Mutating a nanobody against an anti-sigma factor antagonist

The target is an anti-sigma factor antagonist from Longispora, or possibly one domain of that protein. The site lies where a strand near its N-terminus runs beside a helix that carries both acidic and nonpolar side chains. The binder is a nanobody of 116 residues. All structures and effects on binding described here come from computer predictions, and none has been measured.

The target sequence is: MTFAVDVADLGGRQILVTVSGEIDYATAPDLRAAISEAIDTLNPTRIRVDLARVTLLDSTGIGILVVAYRISRQMGIDFSVYNQNALVDRVLTAVGVRDLLCPPAAPAQQLVPRSRSTLTDRAEDSAV

The starting nanobody is: EVQLVESGGGLVQAGGSLGLSCSASGLTSTIEKMGWYRQAPGKQREFVARILNENIRLYADTVKGRFTISRDNAKNTVYLQMNSLKPEDTAVYYCSSIDIFDNEYWGQGTLVTVSS

In silico complex, binder last:
Amino acid sequence: MTFAVDVADLGGRQILVTVSGEIDYATAPDLRAAISEAIDTLNPTRIRVDLARVTLLDSTGIGILVVAYRISRQMGIDFSVYNQNALVDRVLTAVGVRDLLCPPAAPAQQLVPRSRSTLTDRAEDSAV
Amino acid sequence: EVQLVESGGGLVQAGGSLGLSCSASGLTSTIEKMGWYRQAPGKQREFVARILNENIRLYADTVKGRFTISRDNAKNTVYLQMNSLKPEDTAVYYCSSIDIFDNEYWGQGTLVTVSS
Repeated sequence: MTFAVDVADLGGRQILVTVSGEIDYATAPDLRAAISEAIDTLNPTRIRVDLARVTLLDSTGIGILVVAYRISRQMGIDFSVYNQNALVDRVLTAVGVRDLLCPPAAPAQQLVPRSRSTLTDRAEDSAV
Repeated sequence: EVQLVESGGGLVQAGGSLGLSCSASGLTSTIEKMGWYRQAPGKQREFVARILNENIRLYADTVKGRFTISRDNAKNTVYLQMNSLKPEDTAVYYCSSIDIFDNEYWGQGTLVTVSS
């Protein structure tokens, strides 16, 4: 499977990052670059990473996702990962980051997900 | 002096297709990112698409699935293939480039008019 990252602005300052293929040491830098670029270009308040087409996620890829989560949190951006297959889900669980990256589903009774709830690359008008 | 020159703009019927290109010249460093923005009369400029490499493409929701961005690194040229054009796509399209030192360059723009 060919690795690719596609970013779409969904409106409401929510972006969708769709990843295909294998996330490993060779491709993880591109995933990080895509997320960083999405933040800089689209100034989001919410990022969702769709892993439905991800066939492999190794420790390097997990590390990139954790760093992206922590940076997003520092910037007030709600960051989550979803749609991972069972093998990827087990790996995230085993390394202890599933609850961090994948917020729980709505409660049995009712629920709004507890997720919490900004920019441009123009020529430098610096300090601005 | 770095210059970005857009071409390919014009008048096209709704539902039609149009290809834009933008060539960078006078570069003293490698271009990292290339992209397109557009501005309709009386509106703010909006993001359309950006490409970092063959694996990383970003699109505004309003154009995803209809527009495709690509680049030719040997020619320092970015392309925007626009399909299924709508009157709402009418705008001046601006090419943008950002080099590895974070210097940003803009073209003069090319007008795209989509008639109903």

Residues are numbered sequentially along each chain, not by an antibody scheme. In the starting model, the nanobody's CDR2 runs along the target strand, where Asn55, Arg57, Tyr59 and the framework residue Asp61 form backbone hydrogen bonds with target Val5, Val7 and Asp9. Other nanobody side chains face the target helix between Asp30 and Leu42. Each trial makes one mutation in the best design so far and is compared with that design.

The first trial puts arginine in place of Lys33 in CDR1, and predicted affinity is lower. The lysine rests against target Glu37 and forms a salt bridge with it. Arginine keeps the positive charge, yet the variant cannot be placed on the target reliably, so the contacts offer no explanation. Lys33 stays.

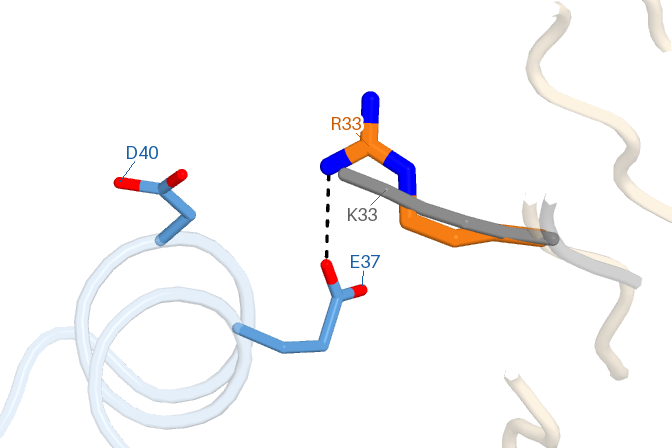
Arginine in place of Lys33 near target Glu37 and Asp40, with the old side chain gray, the new one orange and target residues blue. Only one of the repeated predictions is pictured each time, with dashes for its possible hydrogen bonds; some don't hold up in repeat predictions, and the text doesn't count them.

Next comes lysine in place of Arg50 in CDR2, which is predicted to be beneficial. Both side chains lie against target Glu37, form a salt bridge with it and hydrogen-bond to target Thr41. The difference appears nearby, where nanobody Leu52 gains a contact with target Ala33. The slimmer lysine may let the loop settle closer to the helix. This variant becomes the best design so far.

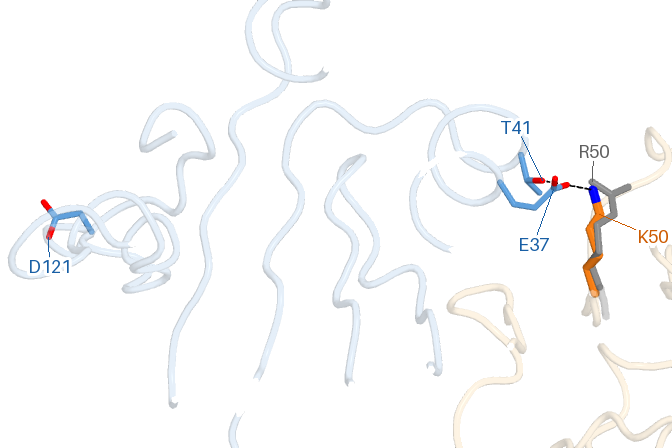
Lysine in place of Arg50, with target Glu37, Thr41 and Asp121.

Arginine in place of Lys33 is tried again, now alongside Lys50, and the mutation is predicted to be deleterious. This time the model shows arginine keeping the salt bridge to target Glu37 but losing the close packing that lysine has with it. Charge alone seems insufficient here, and lysine is retained.

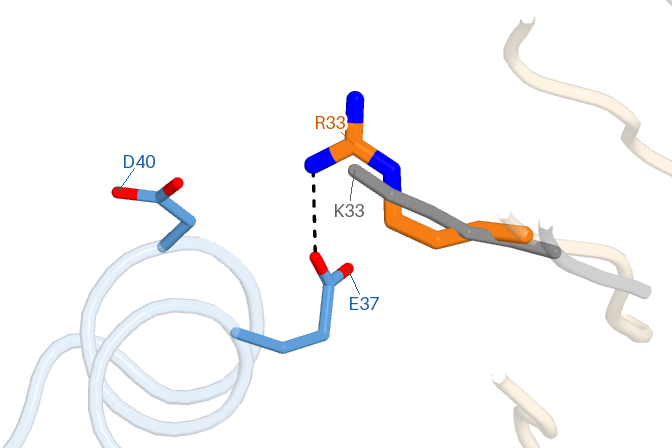
Arginine in place of Lys33, with target Glu37 and Asp40.

With glutamate in place of Arg57, predicted affinity is much lower. In the best design so far, this arginine makes backbone hydrogen bonds to target Val5 and Val7, and its side chain forms a salt bridge with target Asp6. The variant has no dependable binding arrangement. Repulsion from Asp6 could contribute, though one substitution cannot separate that from the loss of arginine itself.

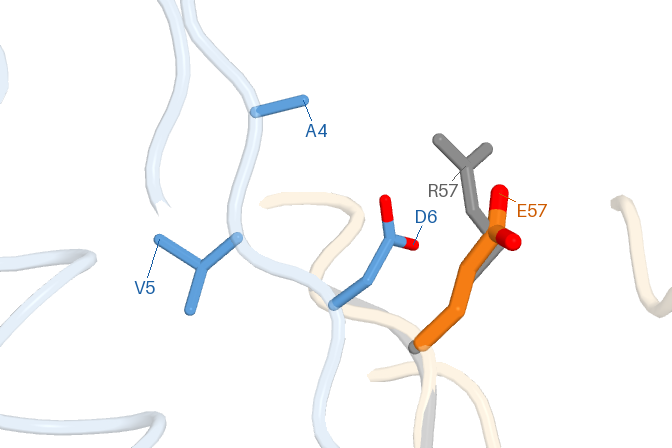
Glutamate in place of Arg57, overlaid on the earlier design's pose, with target Ala4, Val5 and Asp6.

Leucine in place of Asn55 lowers predicted affinity. The asparagine touches target Phe3, hydrogen-bonds to target Asp30 and pairs its backbone with target Val5. Leucine preserves only the backbone bond, and further along the strand nanobody Asp61 loses its backbone bond to target Asp9. The polar amide probably helps hold the loop between strand and helix, and Asn55 is kept.

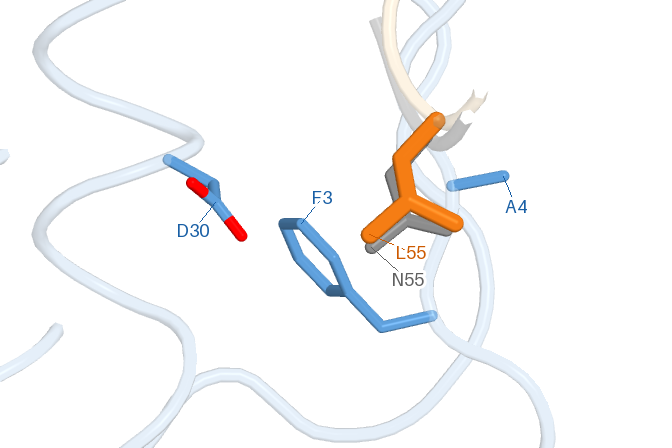
Leucine in place of Asn55, with target Phe3, Ala4 and Asp30.

Putting leucine in place of Arg57 is predicted to be strongly deleterious. The arginine's salt bridge to target Asp6 is no longer possible, and the model cannot settle on a position for the nanobody. Since leucine is uncharged, repulsion cannot be the whole story at this position.

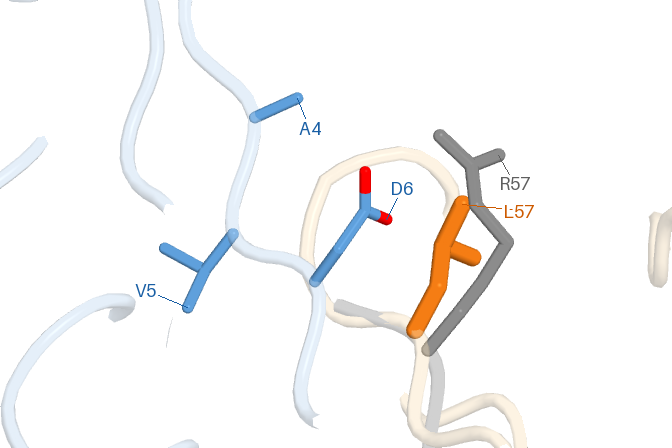
Leucine in place of Arg57, with target Ala4, Val5 and Asp6.

Tyrosine in place of Ile56 gives a much lower predicted affinity. The isoleucine sits against Asp30 and Ala34 on the target helix, whereas the tyrosine variant yields no trustworthy complex. A likely reason is that the ring needs more room than this spot offers. The mutation is dropped.

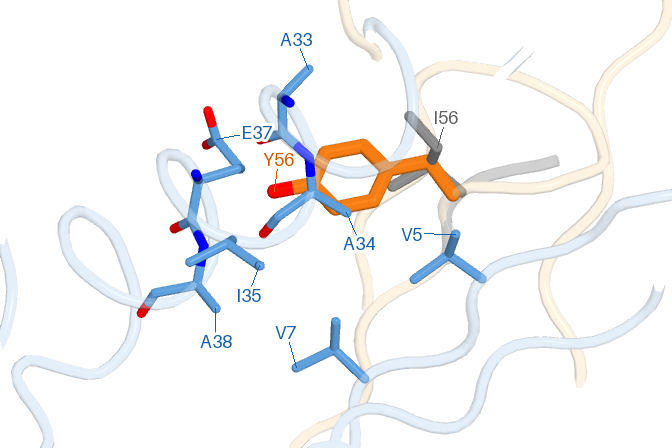
Tyrosine in place of Ile56, overlaid on the earlier design's pose, with target residues including Val5, Val7, Ala34 and Glu37.

The next trial has serine in place of Arg57, and predicted affinity falls sharply. Serine is small and polar, and its backbone could in principle make the same bonds to target Val5 and Val7. Even so, the variant's placement is uncertain, which suggests that the strand pairing depends on the side chain too. Arg57 remains.

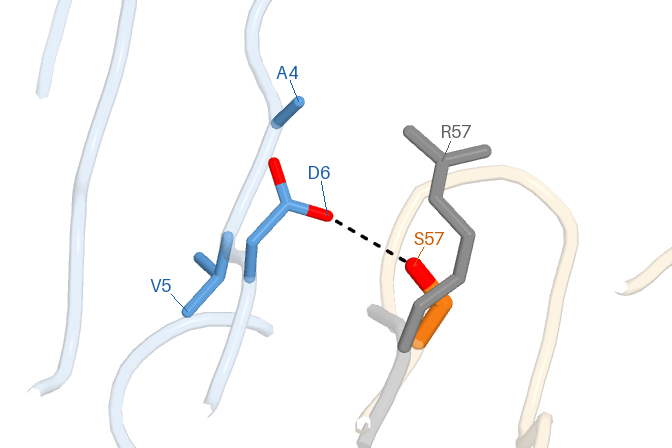
Serine in place of Arg57, with target Ala4, Val5 and Asp6.

Valine in place of Ile56 is predicted to be beneficial. It touches the same target residues, Asp30 and Ala34, so no new contact accounts for the gain. Valine keeps isoleucine's branched, nonpolar shape with one carbon fewer, which may fit a tight space more comfortably. The best design so far now carries Lys50 and Val56.

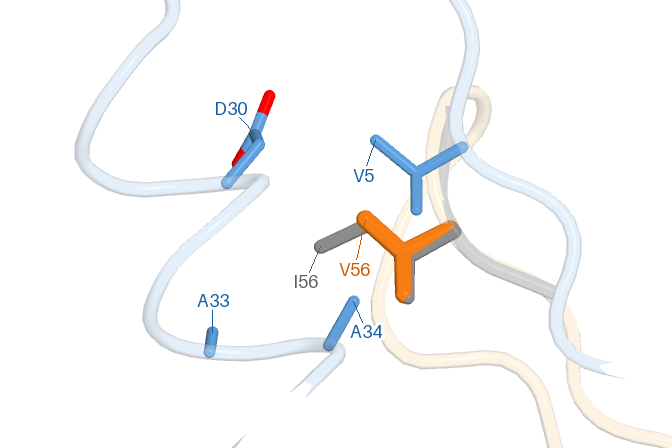
Valine in place of Ile56, with target Val5, Asp30, Ala33 and Ala34.

For proline in place of Lys50, predicted affinity is far lower. Proline can supply neither the salt bridge to target Glu37 nor the side-chain hydrogen bond to target Thr41, and its ring may also distort the nanobody's backbone. No reliable complex emerges, so these causes cannot be told apart. Lys50 stays.

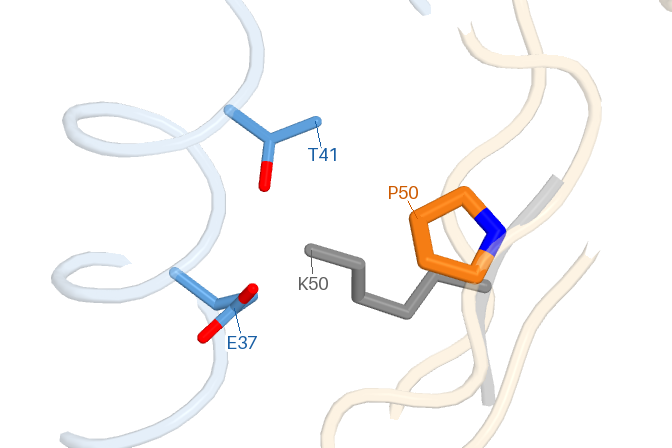
Proline in place of Lys50, overlaid on the earlier design's pose, with target Glu37 and Thr41.

Phenylalanine in place of Val56 is predicted to be strongly deleterious. Where valine nestles against target Asp30 and Ala34, the ring leaves the model unsure how the proteins meet. Phenylalanine lacks tyrosine's hydroxyl, so bulk is the more plausible problem for both. Valine is retained.

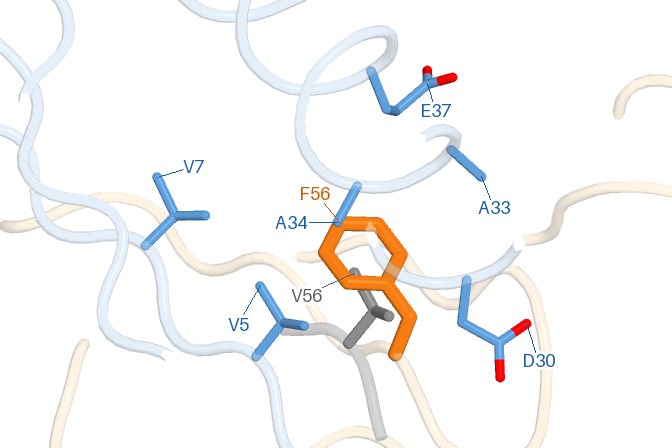
Phenylalanine in place of Val56, with target residues including Val5, Val7, Asp30 and Ala34.

With leucine in place of Asn53, predicted affinity goes down. The asparagine donates a hydrogen bond to target Asp30, while leucine merely lies against that residue. As at position 55, a nonpolar side chain appears to be a poor partner for the carboxylate, and the asparagine is kept.

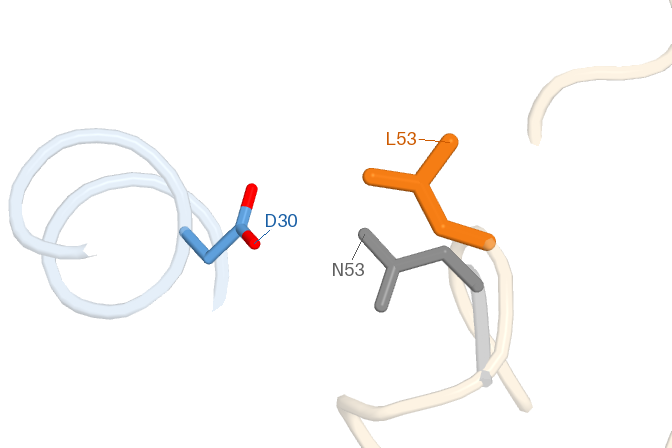
Leucine in place of Asn53, with target Asp30.

Isoleucine in place of Arg57 makes predicted affinity much lower. Branched residues like this usually suit strands, but the variant finds no convincing position on the target. In the Val56 design, Arg57 shows only its backbone bonds to target Val5 and Val7, without the Asp6 salt bridge. That bridge therefore seems an incomplete explanation of why all four replacements fare badly. Arginine stays.

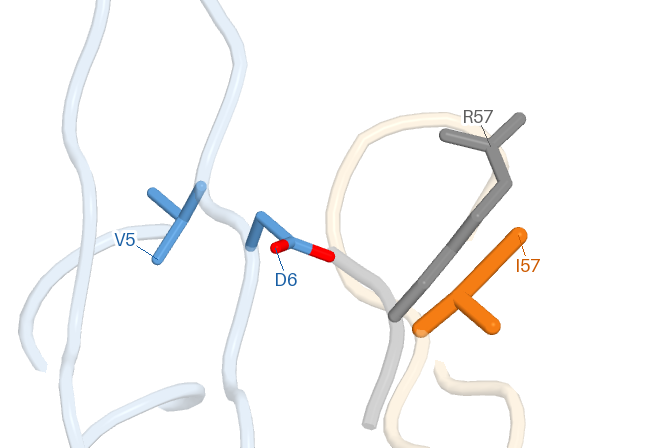
Isoleucine in place of Arg57, with target Val5 and Asp6.

Tryptophan in place of Tyr59 raises predicted affinity. Both residues make backbone hydrogen bonds with target Val7 and Asp9, so the contacts do not explain the difference. The larger ring might steady this stretch of the nanobody, though that is a guess. Trp59 joins Lys50 and Val56 in the best design so far.

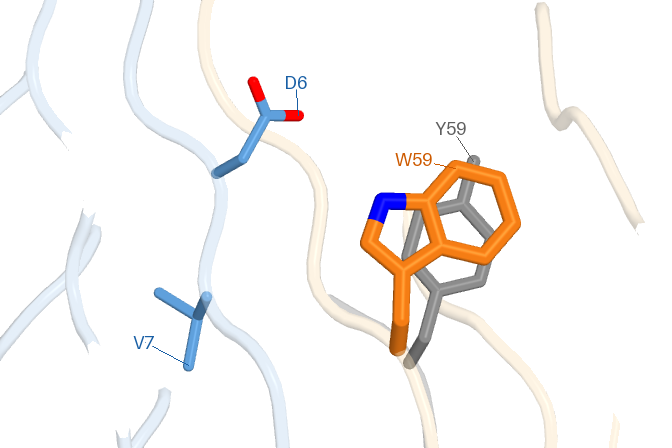
Tryptophan in place of Tyr59, with target Asp6 and Val7.

Glycine in place of Leu58 is predicted to be highly deleterious. The leucine spans both parts of the target site, touching Val7 on the strand and Glu37 and Ala38 on the helix. Without it, the modelled complex is unreliable. Glycine probably leaves a cavity and loosens the paired backbone, so Leu58 is kept.

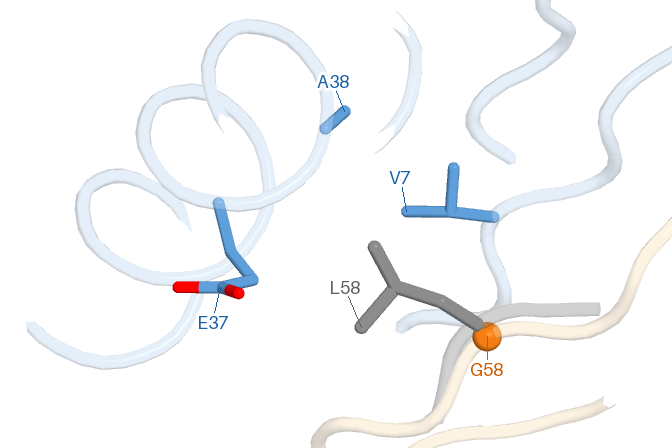
Glycine in place of Leu58, overlaid on the earlier design's pose, with target Val7, Glu37 and Ala38.

Phenylalanine in place of Val56 returns, this time with Trp59 present, and predicted affinity again drops steeply. Valine's fit against target Asp30 and Ala34 gives way to an uncertain placement, consistent with a space too small for a ring. Val56 remains.

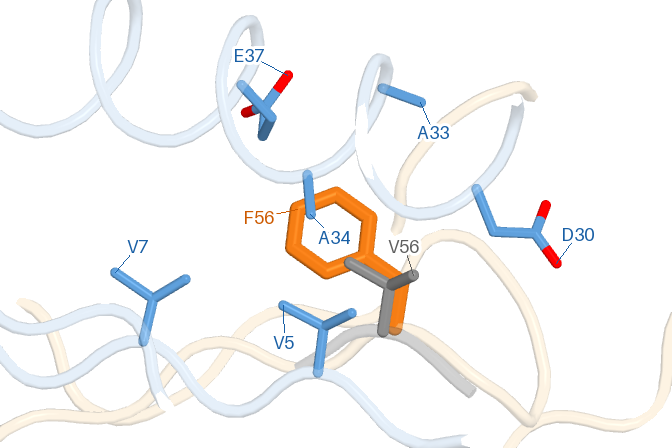
Phenylalanine in place of Val56 in the Trp59 design, with target residues including Asp30, Ala34 and Glu37.

Glutamate in place of Lys50 is predicted to be strongly deleterious. It still touches target Glu37, but the salt bridge becomes a close approach of two negative charges, and the hydrogen bond to target Thr41 disappears. Together with the proline result, this points to a need for positive charge here. Lysine is retained.

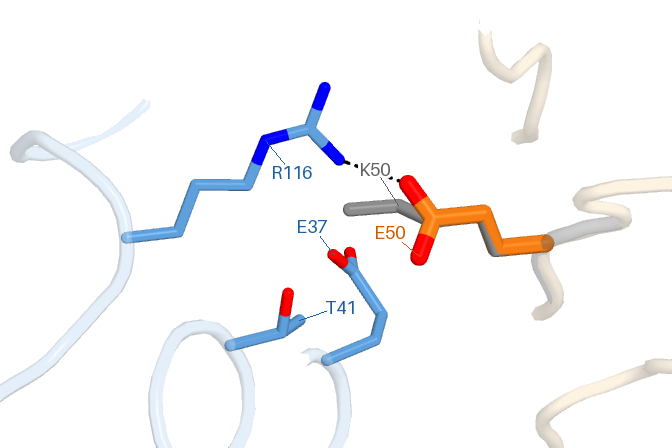
Glutamate in place of Lys50, with the old binder overlaid on the new pose and target Glu37, Thr41 and Arg116 drawn.

The best design overall carries lysine in place of Arg50, valine in place of Ile56 and tryptophan in place of Tyr59. Its predicted affinity is much higher than that of the starting nanobody, and its interface is modelled with confidence.

Its sequence is: EVQLVESGGGLVQAGGSLGLSCSASGLTSTIEKMGWYRQAPGKQREFVAKILNENVRLWADTVKGRFTISRDNAKNTVYLQMNSLKPEDTAVYYCSSIDIFDNEYWGQGTLVTVSS

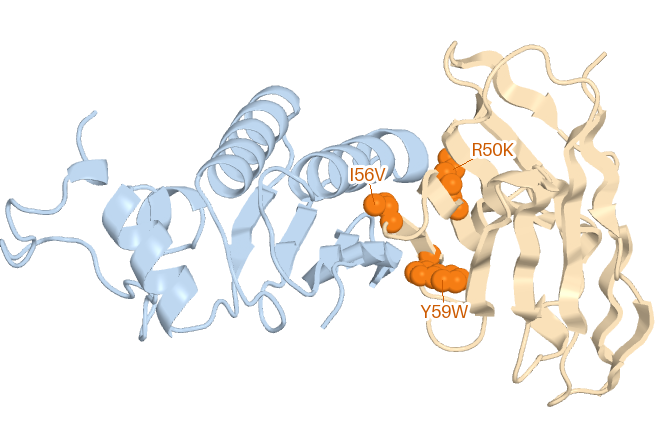
The final complex, with the target pale blue, the nanobody pale orange and the side chains that differ from the start as orange spheres.

For this target, the predictions favor a binder that pairs its backbone with the strand at Val5, Val7 and Asp9 while presenting well-fitted side chains to the helix. Along that pairing, the nanobody does best with arginine at 57, a small branched residue at 56, leucine at 58 to bridge strand and helix, and tryptophan at 59. On the helix, target Glu37 is best met by lysines at 33 and 50, and target Asp30 by hydrogen-bonding asparagines at 53 and 55. Nanobody Phe47 also covers target Thr41 and Leu42, though it is never varied. The predictions argue against aromatic rings at 56, glycine at 58, negative charge or proline at 50, arginine at 33, leucine in place of either asparagine, and every replacement tried for Arg57.